# Side-chain changes in a minibinder against acylphosphatase

The target is acylphosphatase from Aliivibrio fischeri.

Target sequence: MSQKSYLFNVKGKVQRVGFRFHTAHNALKLGLTGYARNQEDGSVEVLVCGSKDKINQFLEWLQVGPQLARVDSIKQEETQWQELTDFKMY

Starting binder sequence: LSAEEIAVIAEMRMLKRLYPEFKANVREEARRRLAAGDEPDADVEEMAREDLEFVKAVFKRTLRELREELRQARRRRGAQ

Structure prediction before any mutation:
């Protein structure tokens, strides 16, 4: 099983709309670990670690986000795999 | 229990774990901002209250939806 790590920078109306909570929920449903961190510029940094197939499913959700969020753009980058055991919110 | 029911119950348990973790995060951020002293205390406290109430509403709505999914899954099992 190939384990991958992807970092996303999510821009839009994505803070104070439940985005990090829904992101953690969806990532954990897919068996992904990582984190969602609010950035000072209003974006959210999201790291997910797991299989590429599950990361692709997660990305499909991420492009829509929860009902009250507006996702304007996502920049993505494959990063060095990280051994994480949970999904954290910062 | 059917596989569908088991999955919904597991999702409900996950949600119930995430909610207190998010509340702790909101409270920790508020503590850091109060300690920094760069903002009026009342403003920091109001933001934290608003964030906690918002997340509570999201949690309650999501849990309600999962409970309905569980009821439907139970009906499908009983119909078979």

All structures and binding effects described here are computed predictions, and none has been measured.

## L15S

The starting design is the first incumbent, or best design so far. On its first helix, L15 rests against target F21 and H25. What does serine do here?

Prediction: The change is computed to be strongly unfavorable. No reliable binding pose emerges, probably because serine is too small and polar to cover these rings.

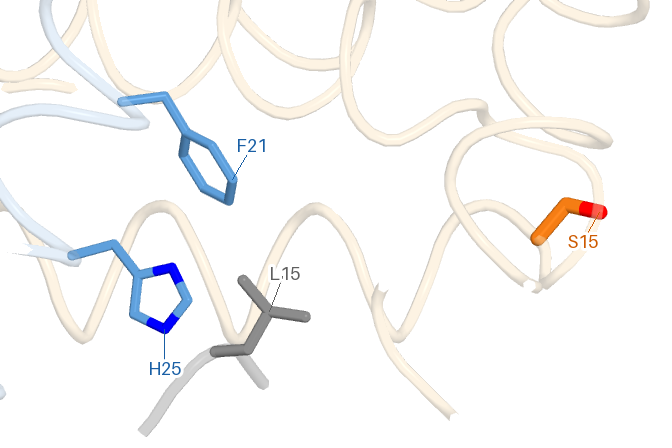
L15S overlaid on the earlier pose, with the old side chain gray, the new one orange, and target F21 and H25 blue. Only one of the repeated predictions is pictured each time, with dashes for its possible hydrogen bonds; some don't hold up in repeat predictions, and the text doesn't count them.

## E11R

Binder E11, on helix 1, hydrogen-bonds to target H25 and forms a salt bridge with target K29. How does arginine compare?

Prediction: Reversing the charge is computed to be unfavorable, and the binder's placement becomes uncertain. Arginine likely repels the lysine that glutamate attracts.

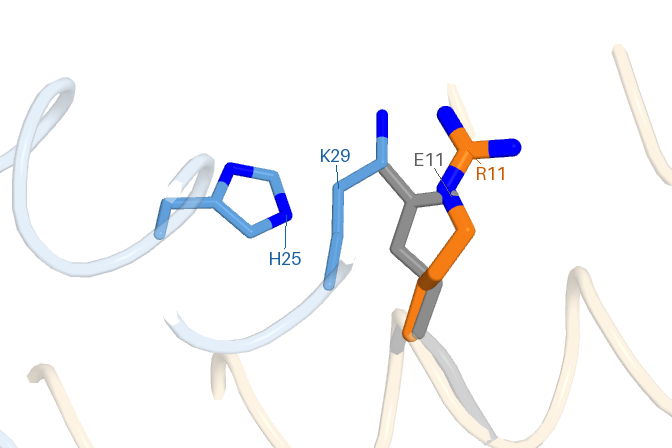
E11R overlaid on the earlier pose, beside target H25 and K29.

## F22V

On helix 1, binder F22 contacts target R20, F21 and M89. What follows from valine?

Prediction: This candidate is computed to be highly unfavorable. It has no dependable pose, suggesting that valine, though hydrophobic, cannot fill the ring's space.

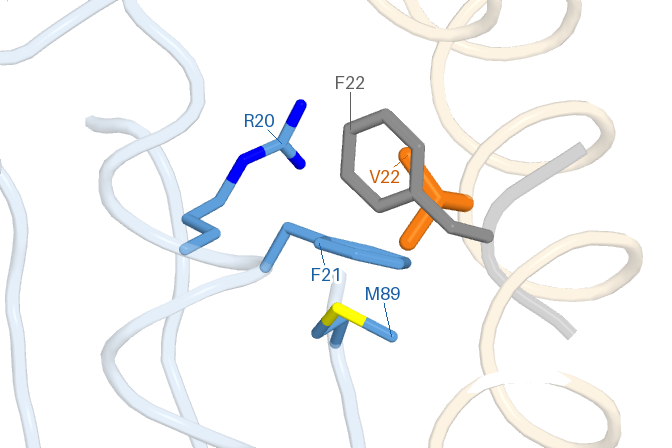
F22V with target R20, F21 and M89.

## F54R

Binder F54, on helix 2, lies against target loop residues V17, G18 and L68. How does arginine fare?

Prediction: Arginine is computed to be strongly unfavorable, leaving no convincing complex. A charge is probably costly to bury against this nonpolar patch.

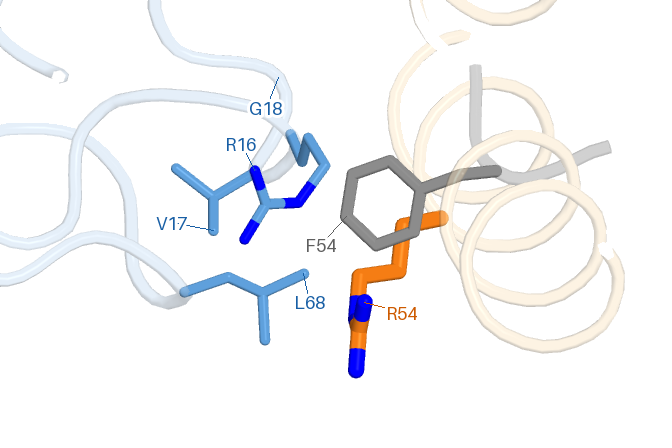
F54R with target R16, V17, G18 and L68.

## N25A

Binder N25, on helix 1, hydrogen-bonds to the target's R20 and M89 backbone and touches its Y90. What happens with alanine?

Prediction: The change is computed to be strongly favorable, and this candidate becomes the incumbent. A25 touches target M89. Binder D51 gains a salt bridge to target R20, and binder E29 a hydrogen bond to target N38, while binder E50 loses its bridge to target R16. Removing asparagine may free the target's R20 for a charged partner.

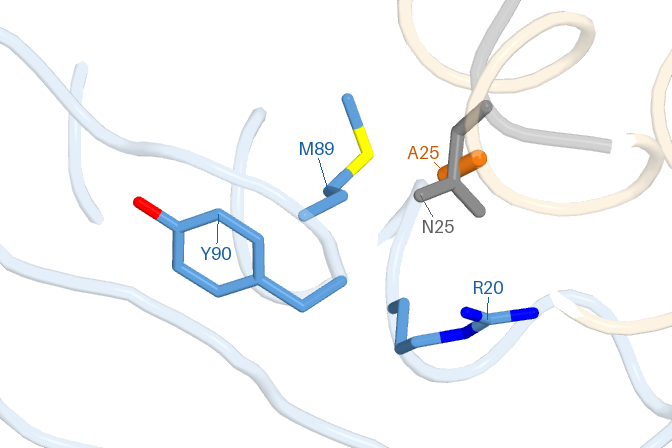
N25A with target R20, M89 and Y90.

## F22D

In the new incumbent, binder F22 sits against target F21 and M89. What is the effect of aspartate?

Prediction: Aspartate is computed to be very unfavorable, with no trustworthy pose. As with valine, the likely cost is the loss of a large hydrophobic surface.

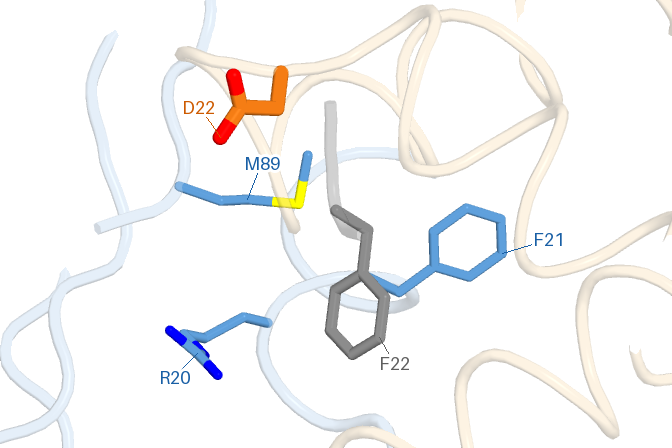
F22D overlaid on the earlier pose, near target R20, F21 and M89.

## D51N

From helix 2, binder D51 touches target R16 and pairs with target R20. How does asparagine compare?

Prediction: Despite its similar shape, asparagine is computed to be strongly unfavorable. The binder cannot be placed reliably, which suggests that the negative charge matters.

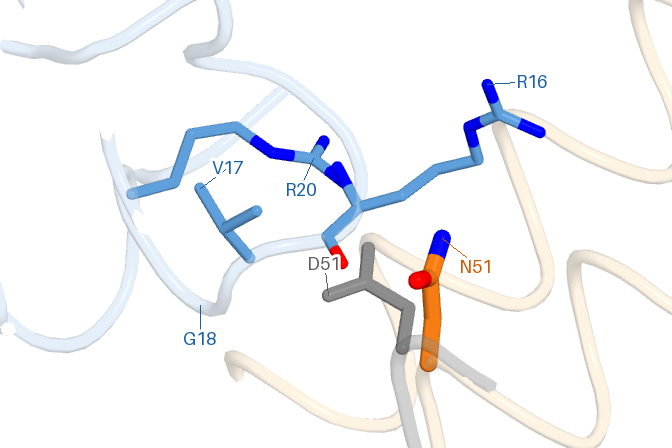
D51N overlaid on the earlier pose, near target R16, V17, G18 and R20.

## R17N

Binder R17, on helix 1, forms a salt bridge with target D86. What does asparagine do?

Prediction: The change is computed to be unfavorable. N17 makes no lasting target contact, presumably because a short, neutral side chain cannot replace the ion pair.

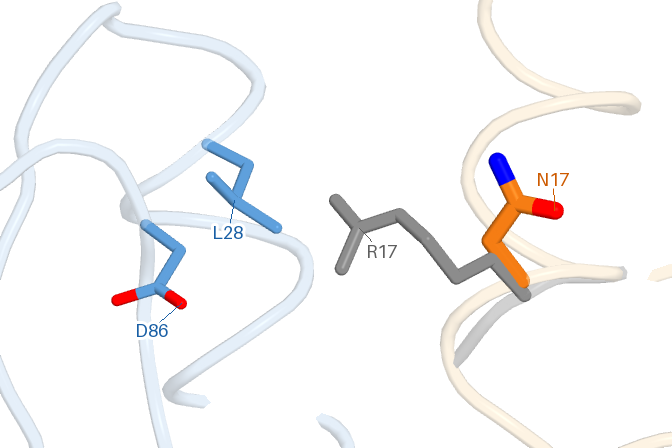
R17N with target L28 and D86.

## V58F

On helix 2, binder V58 meets target F21 and H22. How does phenylalanine fare?

Prediction: Phenylalanine is computed to be favorable and joins N25A in the incumbent. It keeps both contacts and reaches target H25, plausibly covering the target helix more fully. Elsewhere, binder E50 regains its bridge to target R16 and binder D51 hydrogen-bonds to the target's V17 backbone, while binder F54 loses contact with target G18.

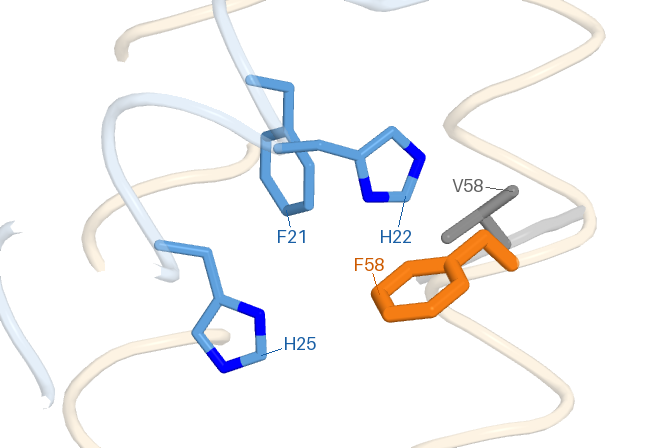
V58F with target F21, H22 and H25.

## R33G

Binder R33, on helix 1, only grazes target Q15 and Q39. What follows from glycine?

Prediction: This candidate is computed to be strongly unfavorable. G33 has no stable target partner, and binder D51 loses its bond to the target's V17 backbone. The arginine's own contacts hardly explain so large an effect; glycine may destabilize the helix.

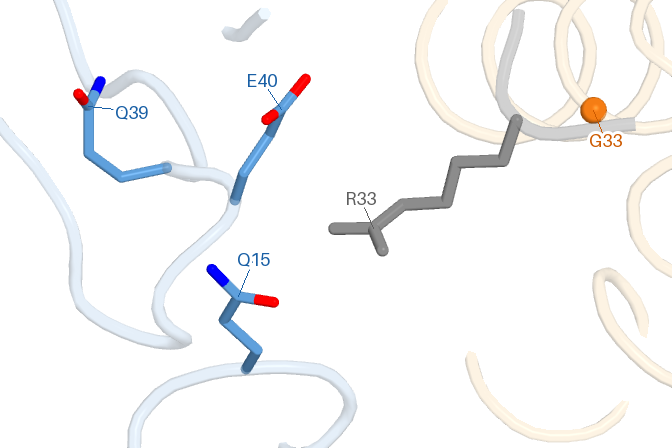
R33G with target Q15, Q39 and E40.

## F54A

Binder F54 now touches target V17 and L68. What happens with alanine?

Prediction: Alanine is computed to be favorable and is carried forward with N25A and V58F. A54 touches only target V17, while binder Y19 gains contact with target F21. A small side chain may let the helices settle without the charge that arginine brings.

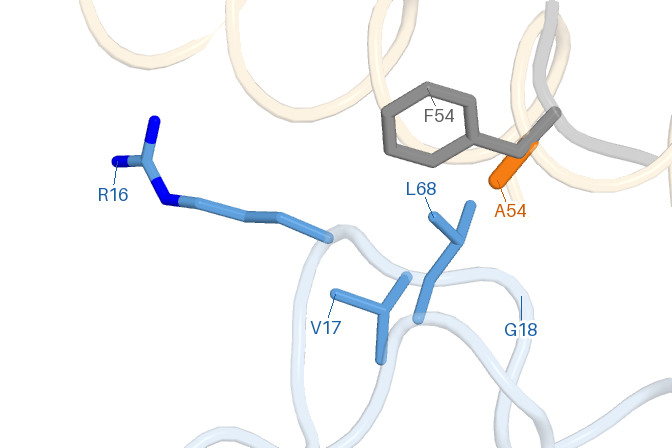
F54A with target R16, V17, G18 and L68.

## D38K

Binder D38 lies in the loop between the helices, without a regular target contact. What does lysine do?

Prediction: The reversal is computed to be neutral, so the incumbent stays. K38 merely brushes target E40, probably too lightly to matter.

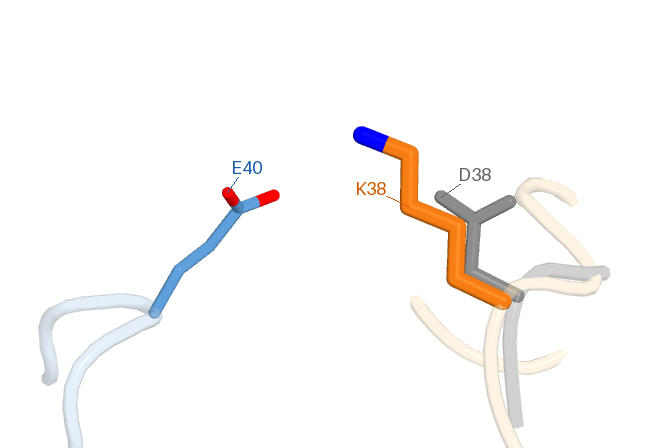
D38K with target E40.

## L18G

On helix 1, binder L18 nestles among target F21, A24, H25 and L28. How does glycine compare?

Prediction: Glycine is computed to be highly unfavorable. G18 holds none of these contacts, the pose shifts, and binder R17 loses its bridge to target D86. Leucine appears to anchor the helix, which glycine may also loosen.

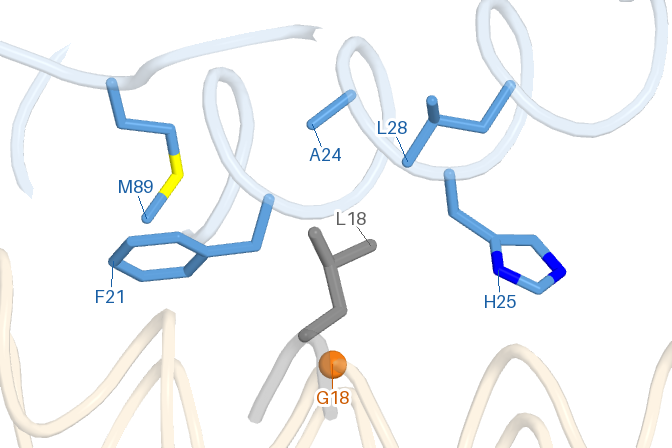
L18G with target F21, A24, H25, L28 and M89.

## D43F

Early in helix 2, binder D43 makes glancing contact with target R16. What is the effect of phenylalanine?

Prediction: This candidate is computed to be about level with the incumbent and is not kept. F43 lies against target R16, but this peripheral packing seems to add little.

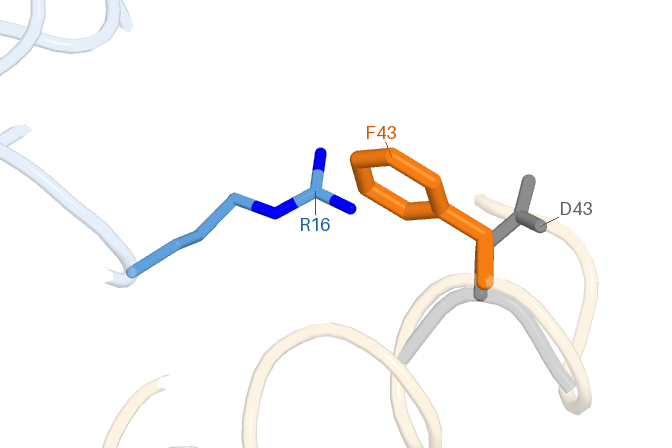
D43F with target R16.

## V26E

Binder V26, on helix 1, scarcely reaches target R20. How does glutamate fare?

Prediction: The change is computed to be strongly unfavorable. E26 does form a salt bridge with target R20, but binder L15 and Y19 both lose contact with target F21. The new pair may come at the expense of more valuable packing.

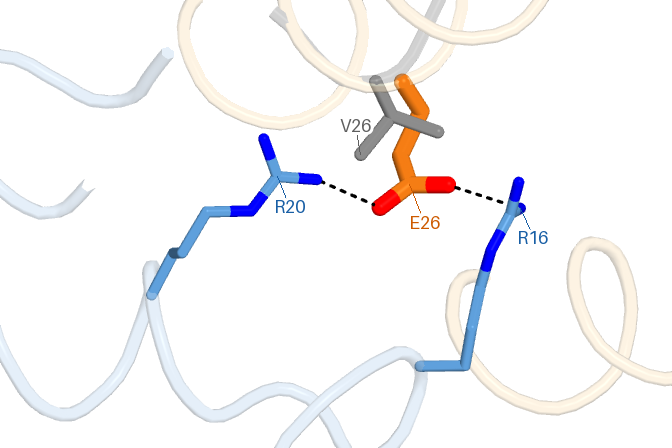
V26E with target R16 and R20.

## D51S

Binder D51 now touches the target's R16, pairs with its R20 and hydrogen-bonds to its backbone at V17 and G18. What follows from serine?

Prediction: Serine is computed to be very unfavorable. The binder adopts another pose, with S51 just skimming target L28 and K29. Together with D51N, this suggests that the carboxylate holds the binder in register.

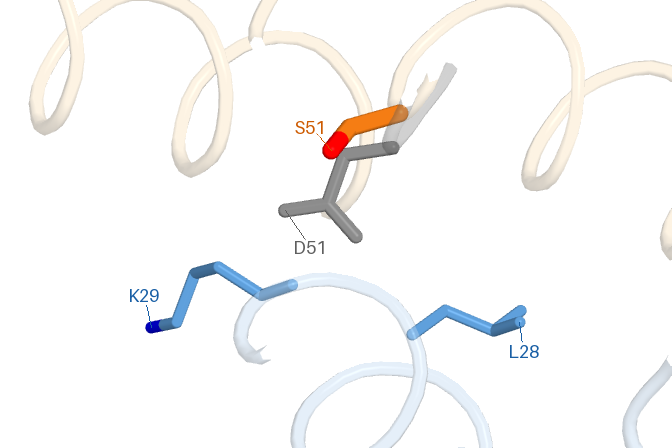
D51S near target L28 and K29, with the old binder overlaid on the new pose.

## M47D

On helix 2, binder M47 leans on target Q15 and R16. What does aspartate do?

Prediction: The effect is computed to be neutral, and methionine stays. D47 gives up target Q15 but forms a salt bridge with target R16, perhaps an even trade.

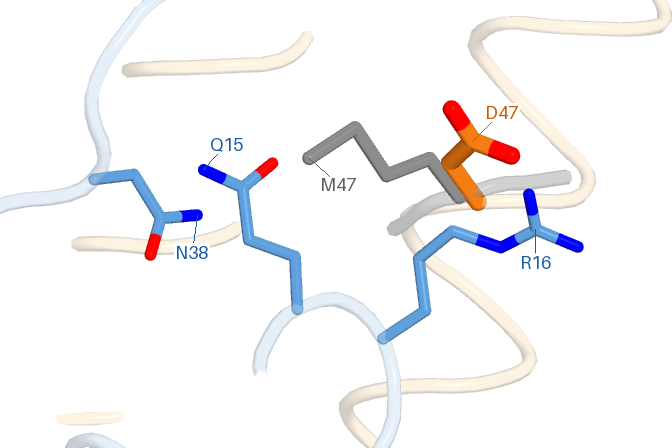
M47D with target Q15, R16 and N38.

## M14D

Binder M14, on helix 1, contacts target L28 and K29. How does aspartate compare?

Prediction: Aspartate is computed to make little difference, leaving the incumbent in place. D14 touches only target L28, so methionine's extra reach seems dispensable.

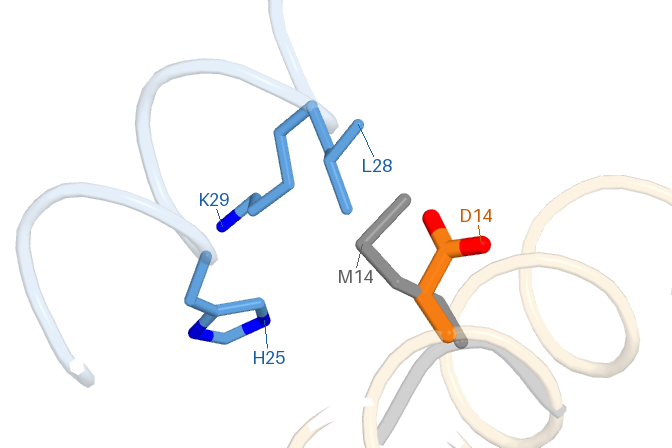
M14D with target H25, L28 and K29.

## E29K

From helix 1, binder E29 pairs with target R20 and hydrogen-bonds to target N38. What happens with lysine?

Prediction: This reversal is computed to be strongly unfavorable. The binder docks differently, its K29 hydrogen-bonding to target T85 and pairing with target D86. Repulsion from target R20 probably disfavors the original arrangement.

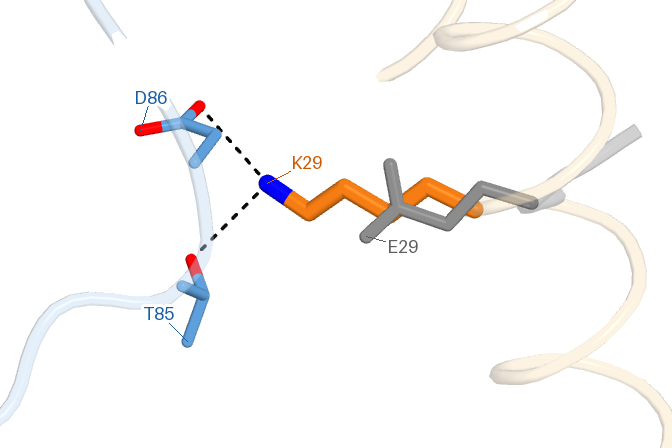
E29K near target T85 and D86, with the old binder overlaid on the new pose.

## What the target wants from a binder

The best design carries N25A, V58F and F54A. It is computed to be far more favorable than the start, with a confidently predicted interface.

Final binder sequence: LSAEEIAVIAEMRMLKRLYPEFKAAVREEARRRLAAGDEPDADVEEMAREDLEAVKAFFKRTLRELREELRQARRRRGAQ

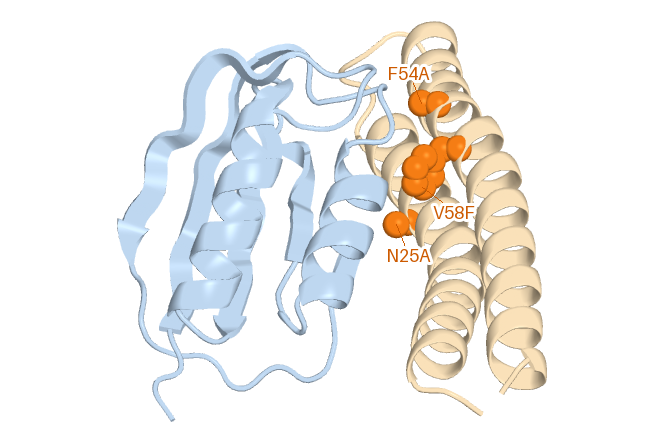
The final complex, with the target pale blue, the binder pale orange, and the side chains changed by N25A, F54A and V58F as orange spheres.

The predictions favor large hydrophobic side chains around the target helix bearing F21 and H25, supplied by binder L15, L18, F22 and F58. They also favor acids at binder positions 29 and 51, facing target R20, with D51 additionally gripping the backbone of the adjacent target loop. Salt bridges from binder E11 to target K29 and from binder R17 to target D86 appear to lend support.

At binder positions 25 and 54, alanine is the preferred residue among those tried, while positions 14, 38, 43 and 47 tolerate their tested changes. The predictions argue against shrinking the hydrophobic anchors, removing or reversing the key charges, adding arginine at binder position 54 or glutamate at 26, and placing glycine in helix 1 at 18 or 33.